# Varying a minibinder against a Sulfurovum DUF302 protein

A helical lysine is the most distinctive residue of this site, offering a binder both a charged tip and a long hydrocarbon stem. It belongs to the target, a DUF302 domain-containing protein from unclassified Sulfurovum.

Target sequence: MKQLIAIGIVLLVMLGCNNSRGNFIHTLDSNESVDKTVAKLEALIQQATLKHFYTFDYAQNAKDQNLTLRPSKLVVFGNPHMETKLIQCNESMGLDLPMRFLVYEDFNGDTKVSYTNPEYFSLKHNIKDANCLQIINKASIALDAIASQATQNN

Starting 67-residue minibinder: DDNDFNFQALDGMTDDKENAEFVLFLEFLRQVDEAREANADDPEGFEEKLLELYAELYAKKAAILAQ

Predicted starting complex, target first:
């Protein structure tokens, strides 16, 4: 059992290292288009009683500048009460709020959902207070659960 | 707090799972502090250990969500 866990960890690290250097970005595969994946994320955000603030369309922005980009959208969402509490923990948290999902088509035509896990923000912003860490934990659960459910074929 | 979002409306989320993930998060932070001290003179060694600890955390969180 310990050997199976260690082998699994090594394989995951090697796969992650090919695409990410020293970051805490989680990436999940979606079997649907960028637009359908975004629609699922937005529905789950509303189901979780979170507020959808905006969805940026990077491919359209590129087109407006006479450039080409594969489908790429940033879903911006959160809870203003929770965000205010996190900024009270450390003002620099404002750099990493609201929560966001990046949904994009990679060079193989595969749809990906990426986000930064909020546990990293506790390290980045040196947050040690237990009440603040509990709020970060709630944000992490929301990101993980919504991304997982949006990318499942149930 | 009544103004917090209701992630329990999402499939499979419970207070017990939230509490279990918080325990994992606190343990992760403790392990990071230990790794920082153990690698005070080795920033590359700390980064490697940090990534290992994070991968372990994520695997454990995924196991809780699968319950």
């Amino acid at each position: 059992m310990k050997q199976l866990i260690a082998i699994g960890i090594v394989l995951l690290v090697m796969l992650g290292c090919n695409n990410s250097r020293g970051n805490f970005i989680h990436t999940l595969d979606s079997n649907e288009s960028v637009d359908k994946t975004v629609a699922k994320l937005e529905a789950l955000i509303q189901q979780a009683t979170l507020k959808h603030f905006y969805t940026f369309d990077y491919a359209q922005n590129a087109k407006d500048q006479n450039l080409t980009l594969r489908p790429s959208k940033l879903v911006v969402f959160g809870n203003p009460h929770m965000e205010t509490k996190l900024i009270q923990c450390n003002e620099s948290m404002g750099l990493d709020l609201p929560m966001r999902f990046l949904v994009y088509e990679d060079f193989n035509g595969d749809t990906k959902v990426s986000y930064t896990n909020p546990e990293y923000f506790s390290l980045k912003h040196n947050i040690k207070d237990a009440n603040c860490l509990q709020i970060i934990n709630k944000a992490s659960i929301a990101l993980d659960a919504i991304a997982s459910q949006a990318t499942q074929n149930n | 707090d009544d103004n917090d979002f209701n992630f329990q409306a999402l499939d499979g989320m419970t207070d017990d799972k939230e509490n279990a993930e918080f325990v994992l998060f606190l343990e992760f932070l403790r392990q990071v502090d230990e790794a920082r001290e153990a690698n005070a003179d080795d920033p590359e060694g700390f980064e490697e250990k940090l990534l290992e600890l994070y991968a372990e955390l994520y695997a454990k969180k995924a196991a809780i969500l699968a319950q």

Every structure and outcome here is a computed prediction, untested by experiment.

The lysine is target K138. The binder's N-terminal loop and helix 1 lie against the helix that carries it, while binder helix 2 reaches target F24, H26 and E119. Each mutant is built on the best design so far, initially the starting design, and compared with it.

## 1. F5→L and L26→F

Do F5→L and L26→F together leave the binder binding better or worse?

Prediction: Far worse. Binder F5, in the loop, nestles among target L50, N79, M82, K138, A139 and A142, whereas L26 in helix 1 only grazes target L133. The mutant cannot be placed reliably, so its contacts are unknown. Losing the ring is the likelier cause, but the two mutations are not separated.

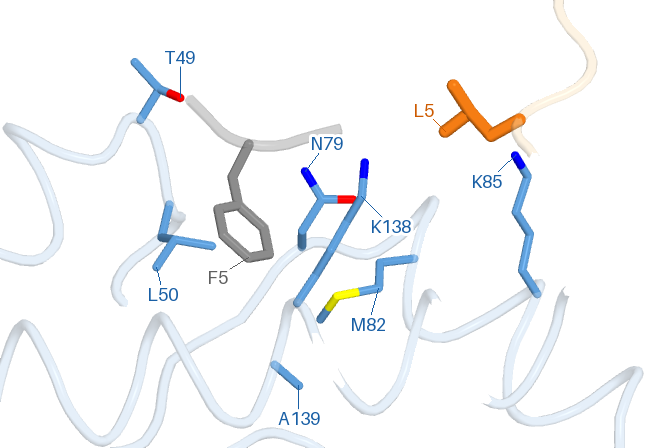
Binder F5→L laid onto the earlier pose, with the old side chain gray, the new one orange and target residues including L50, M82 and K138 blue. Only one of the repeated predictions is pictured each time, with dashes for its possible hydrogen bonds; the text counts only contacts that most of the models share.

## 2. Y58→Q

Does Y58→Q strengthen or weaken the modelled complex?

Prediction: It strengthens it, and Q58 is carried forward. Both side chains at this helix 2 position rest against target H26. Elsewhere, binder L10 replaces M13 against target A145, and binder A9 stops packing against target Q47. These shifts do not clearly explain the gain.

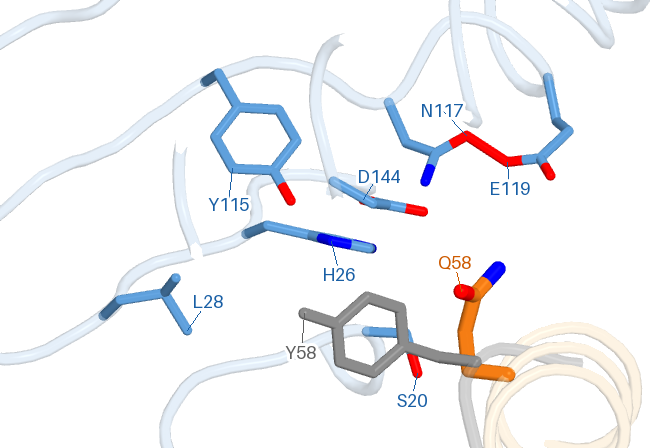
Binder Y58→Q beside target H26, N117 and E119.

## 3. F22→I and A55→G

Is the mutant with F22→I and A55→G expected to bind more tightly than the best design so far?

Prediction: No, far less tightly. Binder F22 in helix 1 covers target L133, Q134 and N137, while A55 in helix 2 has no lasting target contact. No dependable arrangement emerges for the mutant. Isoleucine may fail to replace the broad ring, and glycine may destabilize its helix; either could contribute.

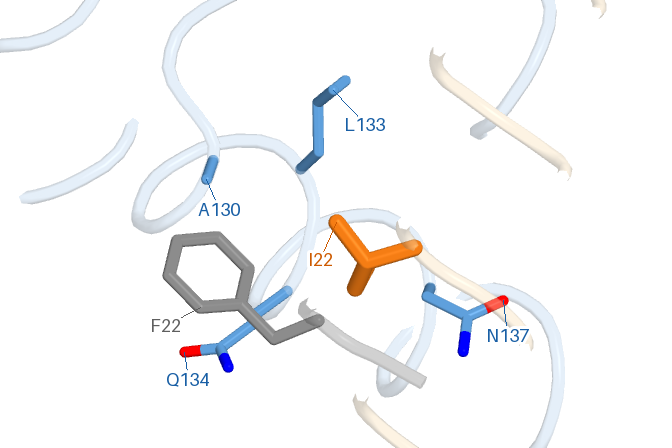
Binder F22→I with target A130, L133, Q134 and N137.

## 4. L51→Q

Is binding better or worse after L51→Q?

Prediction: Neither; it looks about equal, and L51 stays. This helix 2 leucine only brushes target F24. Glutamine hydrogen-bonds to target N23, and binder V32 gains contact with target L123. The new bond may simply replace one that water would otherwise supply.

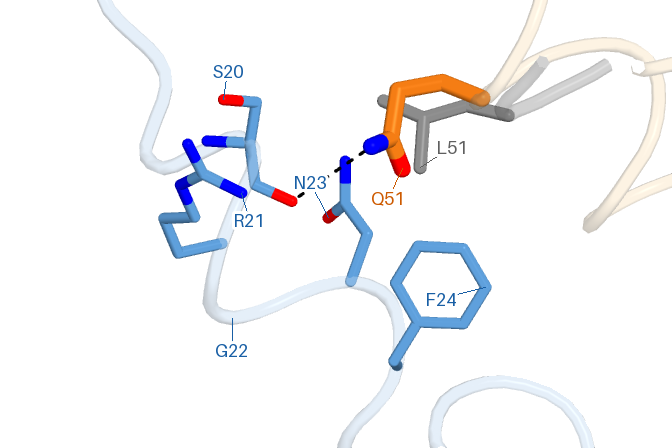
Binder L51→Q near target G22, N23 and F24.

## 5. F7→N

Does F7→N make the complex stronger or weaker?

Prediction: It does neither, and F7 stays. In the binder's loop, F7 leans on target K138 and I141. Asparagine merely skims those residues and A142, and the backbone hydrogen bond between binder N6 and target A48 disappears. The contacts do not explain why these losses are tolerated.

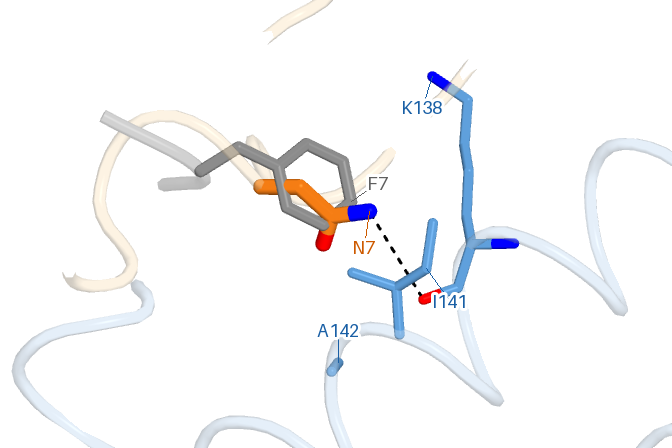
Binder F7→N alongside target K138, I141 and A142.

## 6. F5→T and Q58→Y

With F5→T and Q58→Y, does the binder hold the target more tightly?

Prediction: No, far less tightly. Binder F5 fits among target L50, M82, M99, K138 and A142, but threonine scarcely reaches K138. Nearby, binder N6 loses its backbone bond to target A48, and binder F7 leaves target I141. Binder Y58 still lies against target H26 and gains a hydrogen bond to it, as binder Y54 loses its own. Undoing mutant 2 probably costs something, but so large a drop suggests that emptying the pocket matters too.

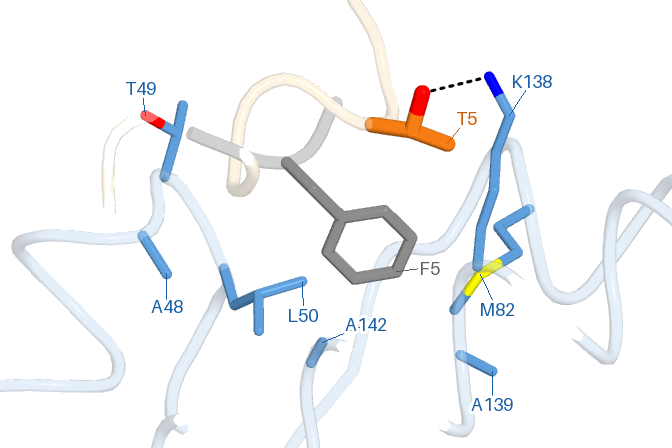
Binder F5→T among target L50, M82, K138 and A142.

## 7. N3→D

Does N3→D leave binding better or worse than in the best design so far?

Prediction: Neither; binding is about the same, so N3 remains. This loop asparagine has no consistent partner, whereas aspartate lies against target K138 and forms a salt bridge with it. The attraction may only repay the cost of drawing both charges away from water.

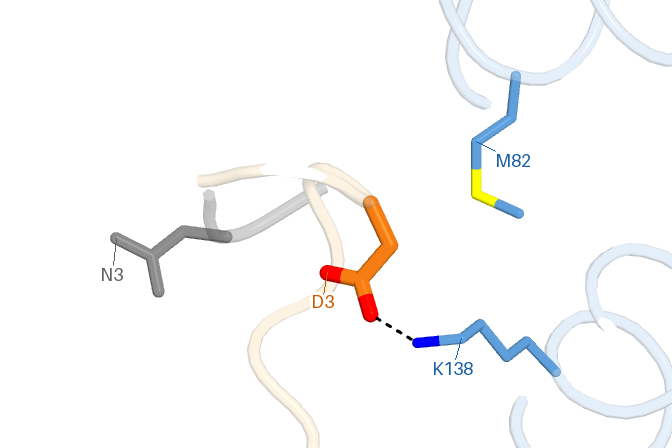
Binder N3→D near target M82 and K138, with the old binder laid onto the new pose.

## 8. E18→I

Is the complex strengthened or weakened by E18→I?

Prediction: Strengthened, and I18 is carried forward. Binder E18 in helix 1 forms a salt bridge with target K138 and touches I141. Isoleucine gives up the bridge and packs against both, keeping the backbone hydrogen bond to target N137. Binder L10 also reaches target A142, and binder Q58 bonds to target E119 as binder L57 leaves it. The lysine's stem and I141 apparently form a patch that suits a nonpolar partner.

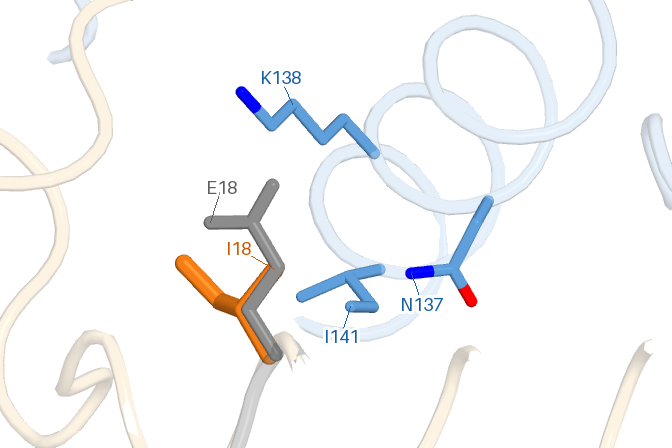
Binder E18→I next to target N137, K138 and I141.

## 9. D4→F and M13→I

Does the mutant carrying D4→F and M13→I bind more tightly?

Prediction: Yes, more tightly, and both loop mutations are kept. Binder D4 hydrogen-bonds to target H81 and pairs with the charge of K85; phenylalanine instead spreads across target N79, H81, M82, K85 and I135. Binder I13 keeps methionine's contact with target I141 and adds A145, while binder L10 gains target I146. The surface buried by F4 is a plausible cause, though neither mutation is tested alone.

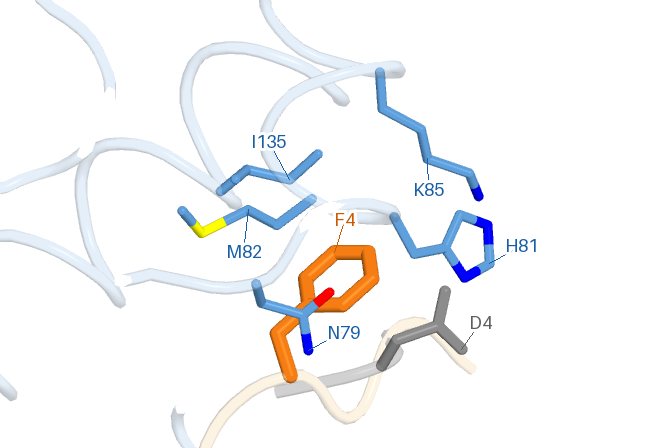
Binder D4→F with target N79, H81, M82, K85 and I135.

## 10. Y54→K

Does the binder bind better or worse with Y54→K?

Prediction: Worse. Binder Y54 in helix 2 sits against target F24 and hydrogen-bonds to H26 and N117. Lysine retains only the F24 contact. Among other shifts, backbone bonds appear to target N79 and N137, but binder N6 and Q58 lose their bonds to target Q47 and E119, respectively. Tyrosine seems to suit this spot by combining a ring with a polar tip.

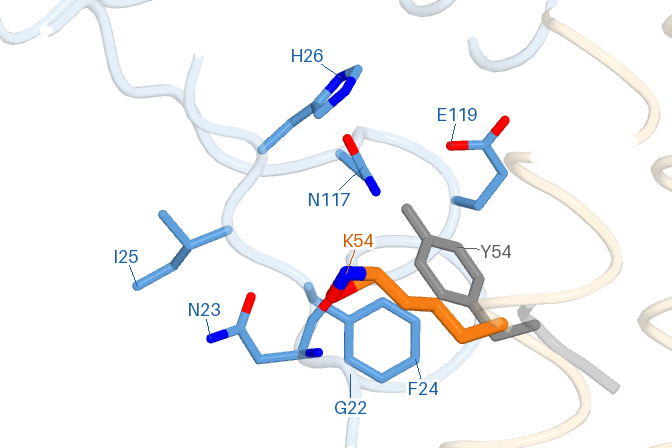
Binder Y54→K beside target F24, H26, N117 and E119.

## 11. L50→W

Does L50→W in the binder strengthen or weaken the complex?

Prediction: It weakens it. Leucine and tryptophan both meet target F24 from helix 2, so the contacts leave the loss unexplained. The larger side chain gains no new partner and may be harder to accommodate.

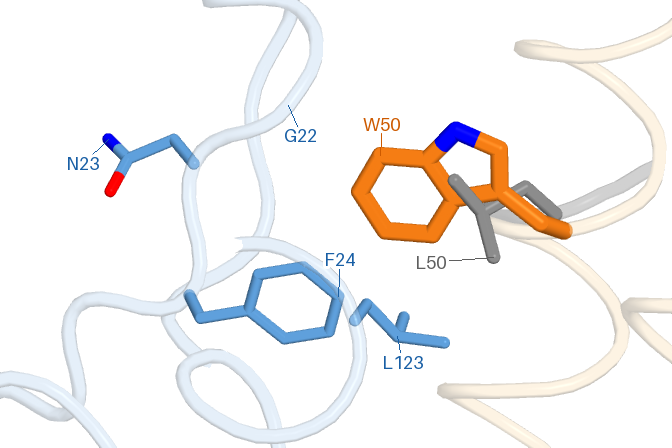
Binder L50→W near target G22, N23, F24 and L123.

## 12. D33→F

Does the D33→F mutant bind more tightly than the best design so far?

Prediction: No, less tightly. Binder D33 in helix 1 makes a salt bridge with target K128, while phenylalanine finds no stable contact. The mutation probably trades a useful charge pair for a nonpolar ring with nothing on the target to cover.

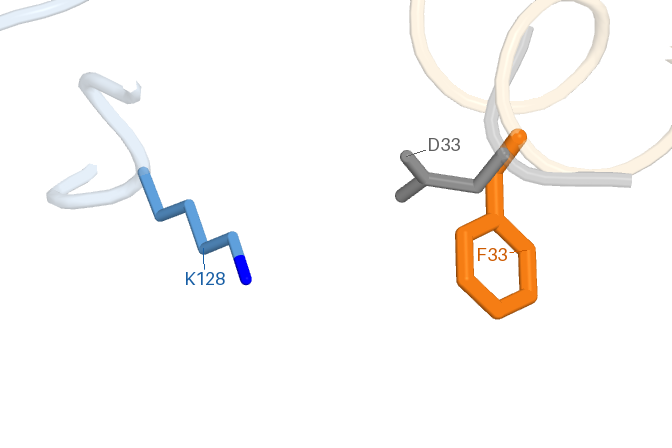
Binder D33→F with target K128.

## 13. F22→I and D33→L

Do F22→I and D33→L change binding for better or worse?

Prediction: For far worse. The mutations remove the ring that lies on target L133, Q134 and N137 and the charge that pairs with target K128. The resulting complex is too uncertain to assign contacts. Mutant 3 shares F22→I and fares similarly, which points toward binder F22, although each time a second mutation could share the blame.

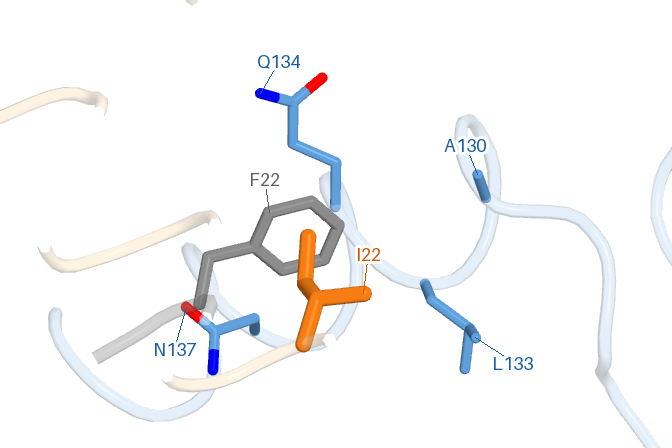
Binder F22→I alongside target L133, Q134 and N137.

## 14. I18→E

Is the complex stronger or weaker with I18→E?

Prediction: Weaker. Glutamate restores the salt bridge to target K138 and still meets N137 and I141, but loses isoleucine's packing against the lysine. Binder F4 gains a backbone bond to target N79, while binder N6 loses its bond to target Q47 and binder F25 leaves target N137. As in mutant 8, nonpolar packing appears more valuable here than charge pairing.

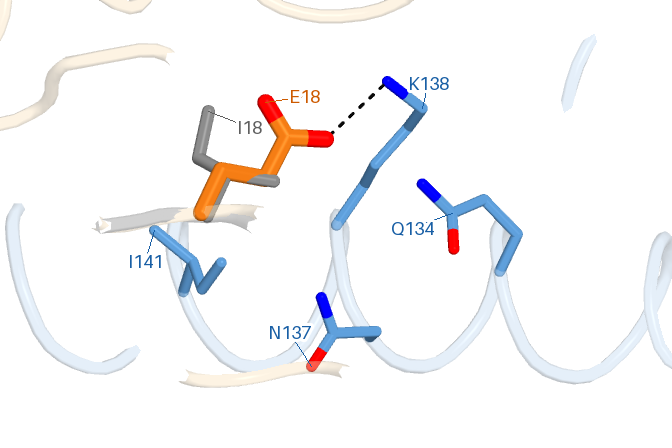
Binder I18→E beside target Q134, N137, K138 and I141.

## 15. A62→E

Does A62→E give tighter binding?

Prediction: No, binding is about as tight, and A62 stays. Neither alanine nor glutamate engages the target steadily from this helix 2 position, which probably explains why the added charge makes little difference.

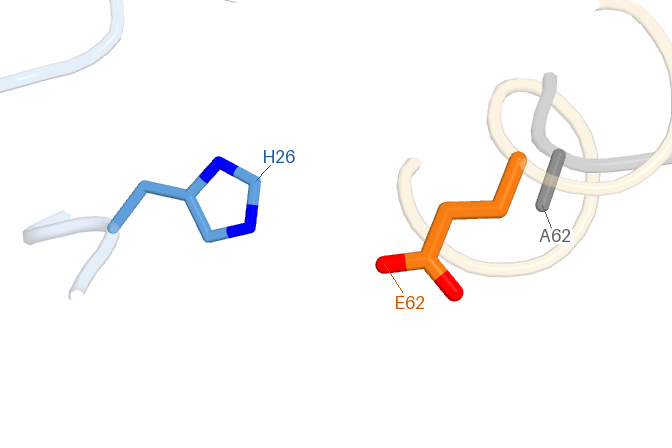
Binder A62→E shown with target H26.

## 16. E21→I

Does E21→I strengthen or weaken the complex with the target?

Prediction: It strengthens it, and I21 is carried forward. Both side chains touch target I141 from helix 1, but isoleucine is probably the better chemical match. It also removes a negative charge that, in the starting design, lies close to target D144. Binder N19 gains a hydrogen bond to target Q134, while binder F4 leaves target K85 and binder L10 and I13 leave target A145.

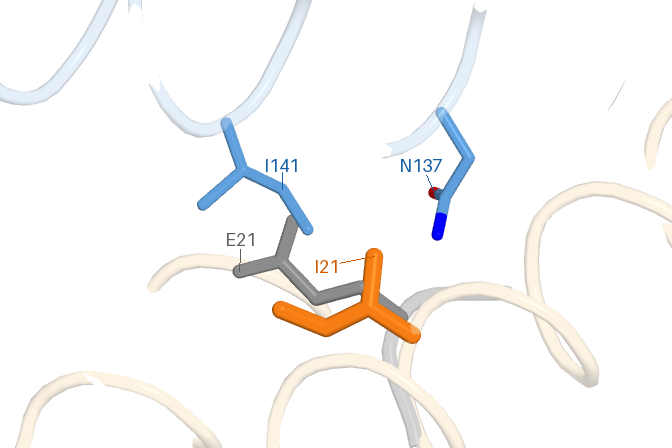
Binder E21→I next to target N137 and I141.

## 17. L51→Q

On the best design so far, which now includes I21, does L51→Q tighten binding?

Prediction: No, it is about equally tight, and L51 remains. Here the helix 2 leucine lies against target R21 and G22, and glutamine keeps only R21. Together with mutant 4, this suggests a peripheral position that accepts either side chain.

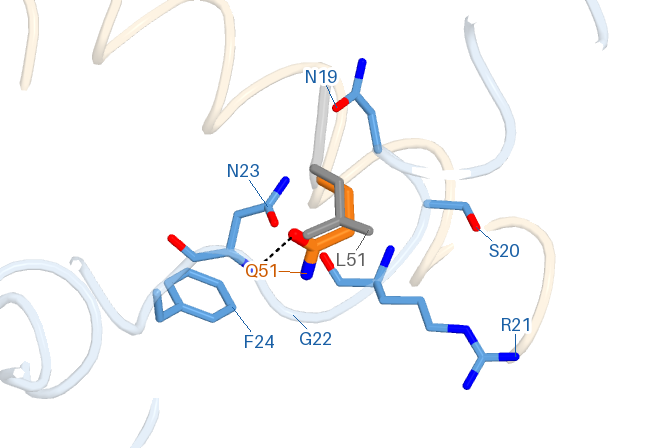
Binder L51→Q near target R21, G22, N23 and F24.

## 18. I18→Y

Does I18→Y leave the binder binding better or worse?

Prediction: Far worse. Tyrosine still contacts target N137, K138 and I141, but the backbone hydrogen bond to N137 is gone. Binder N19 loses its bond to target Q134 and binder D2 its packing against target K85, though binder L10 regains target A145. Isoleucine and glutamate both preserve the backbone bond, so the bulky ring may be nudging helix 1 out of place.

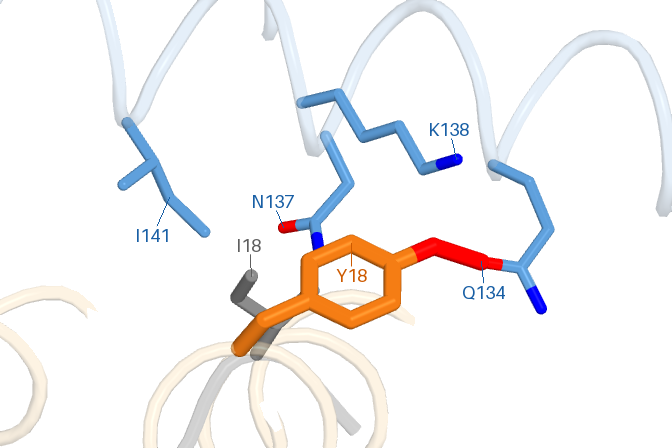
Binder I18→Y among target Q134, N137, K138 and I141.

## The overall best design

Mutant 16 ranks highest and is predicted to bind far better than the start. It carries D4→F, M13→I, E18→I, E21→I and Y58→Q.

Its sequence: DDNFFNFQALDGITDDKINAIFVLFLEFLRQVDEAREANADDPEGFEEKLLELYAELQAKKAAILAQ

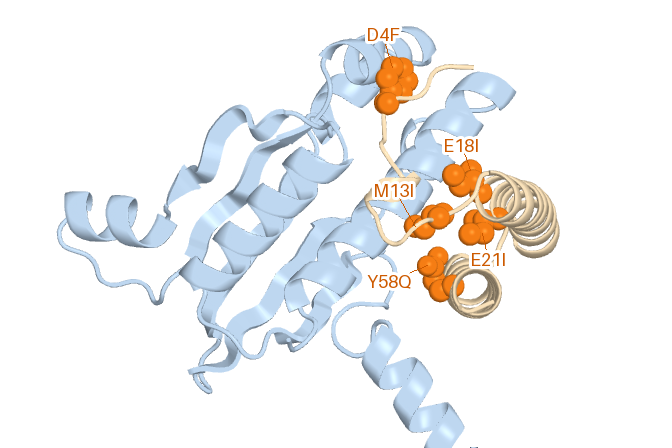
The whole final complex, with the target pale blue, the binder pale orange and side chains that differ from the start as orange spheres.

## What this target wants from a binder

The predictions favor nonpolar cover along the target helix bearing K138 and I141. Isoleucine at binder positions 18 and 21 has the clearest support, since each is tested alone. Phenylalanine appears important at position 5, in the pocket by target L50 and M82, and at position 22, over target L133, though that evidence comes from paired mutations. Binder F4 and I13 are favored as a pair.

Polar groups are favored at particular spots: binder D33 opposite target K128, binder Y54 by target F24 and H26, and glutamine over tyrosine at position 58. Binder positions 3, 7, 51 and 62 tolerate the substitutions tried, and a new salt bridge or hydrogen bond does not by itself improve predicted binding.

The predictions argue against shrinking the binder's rings at 5 and 22, placing glutamate at 18 or 21, putting lysine at 54, or introducing large aromatic side chains at 18, 33 or 50.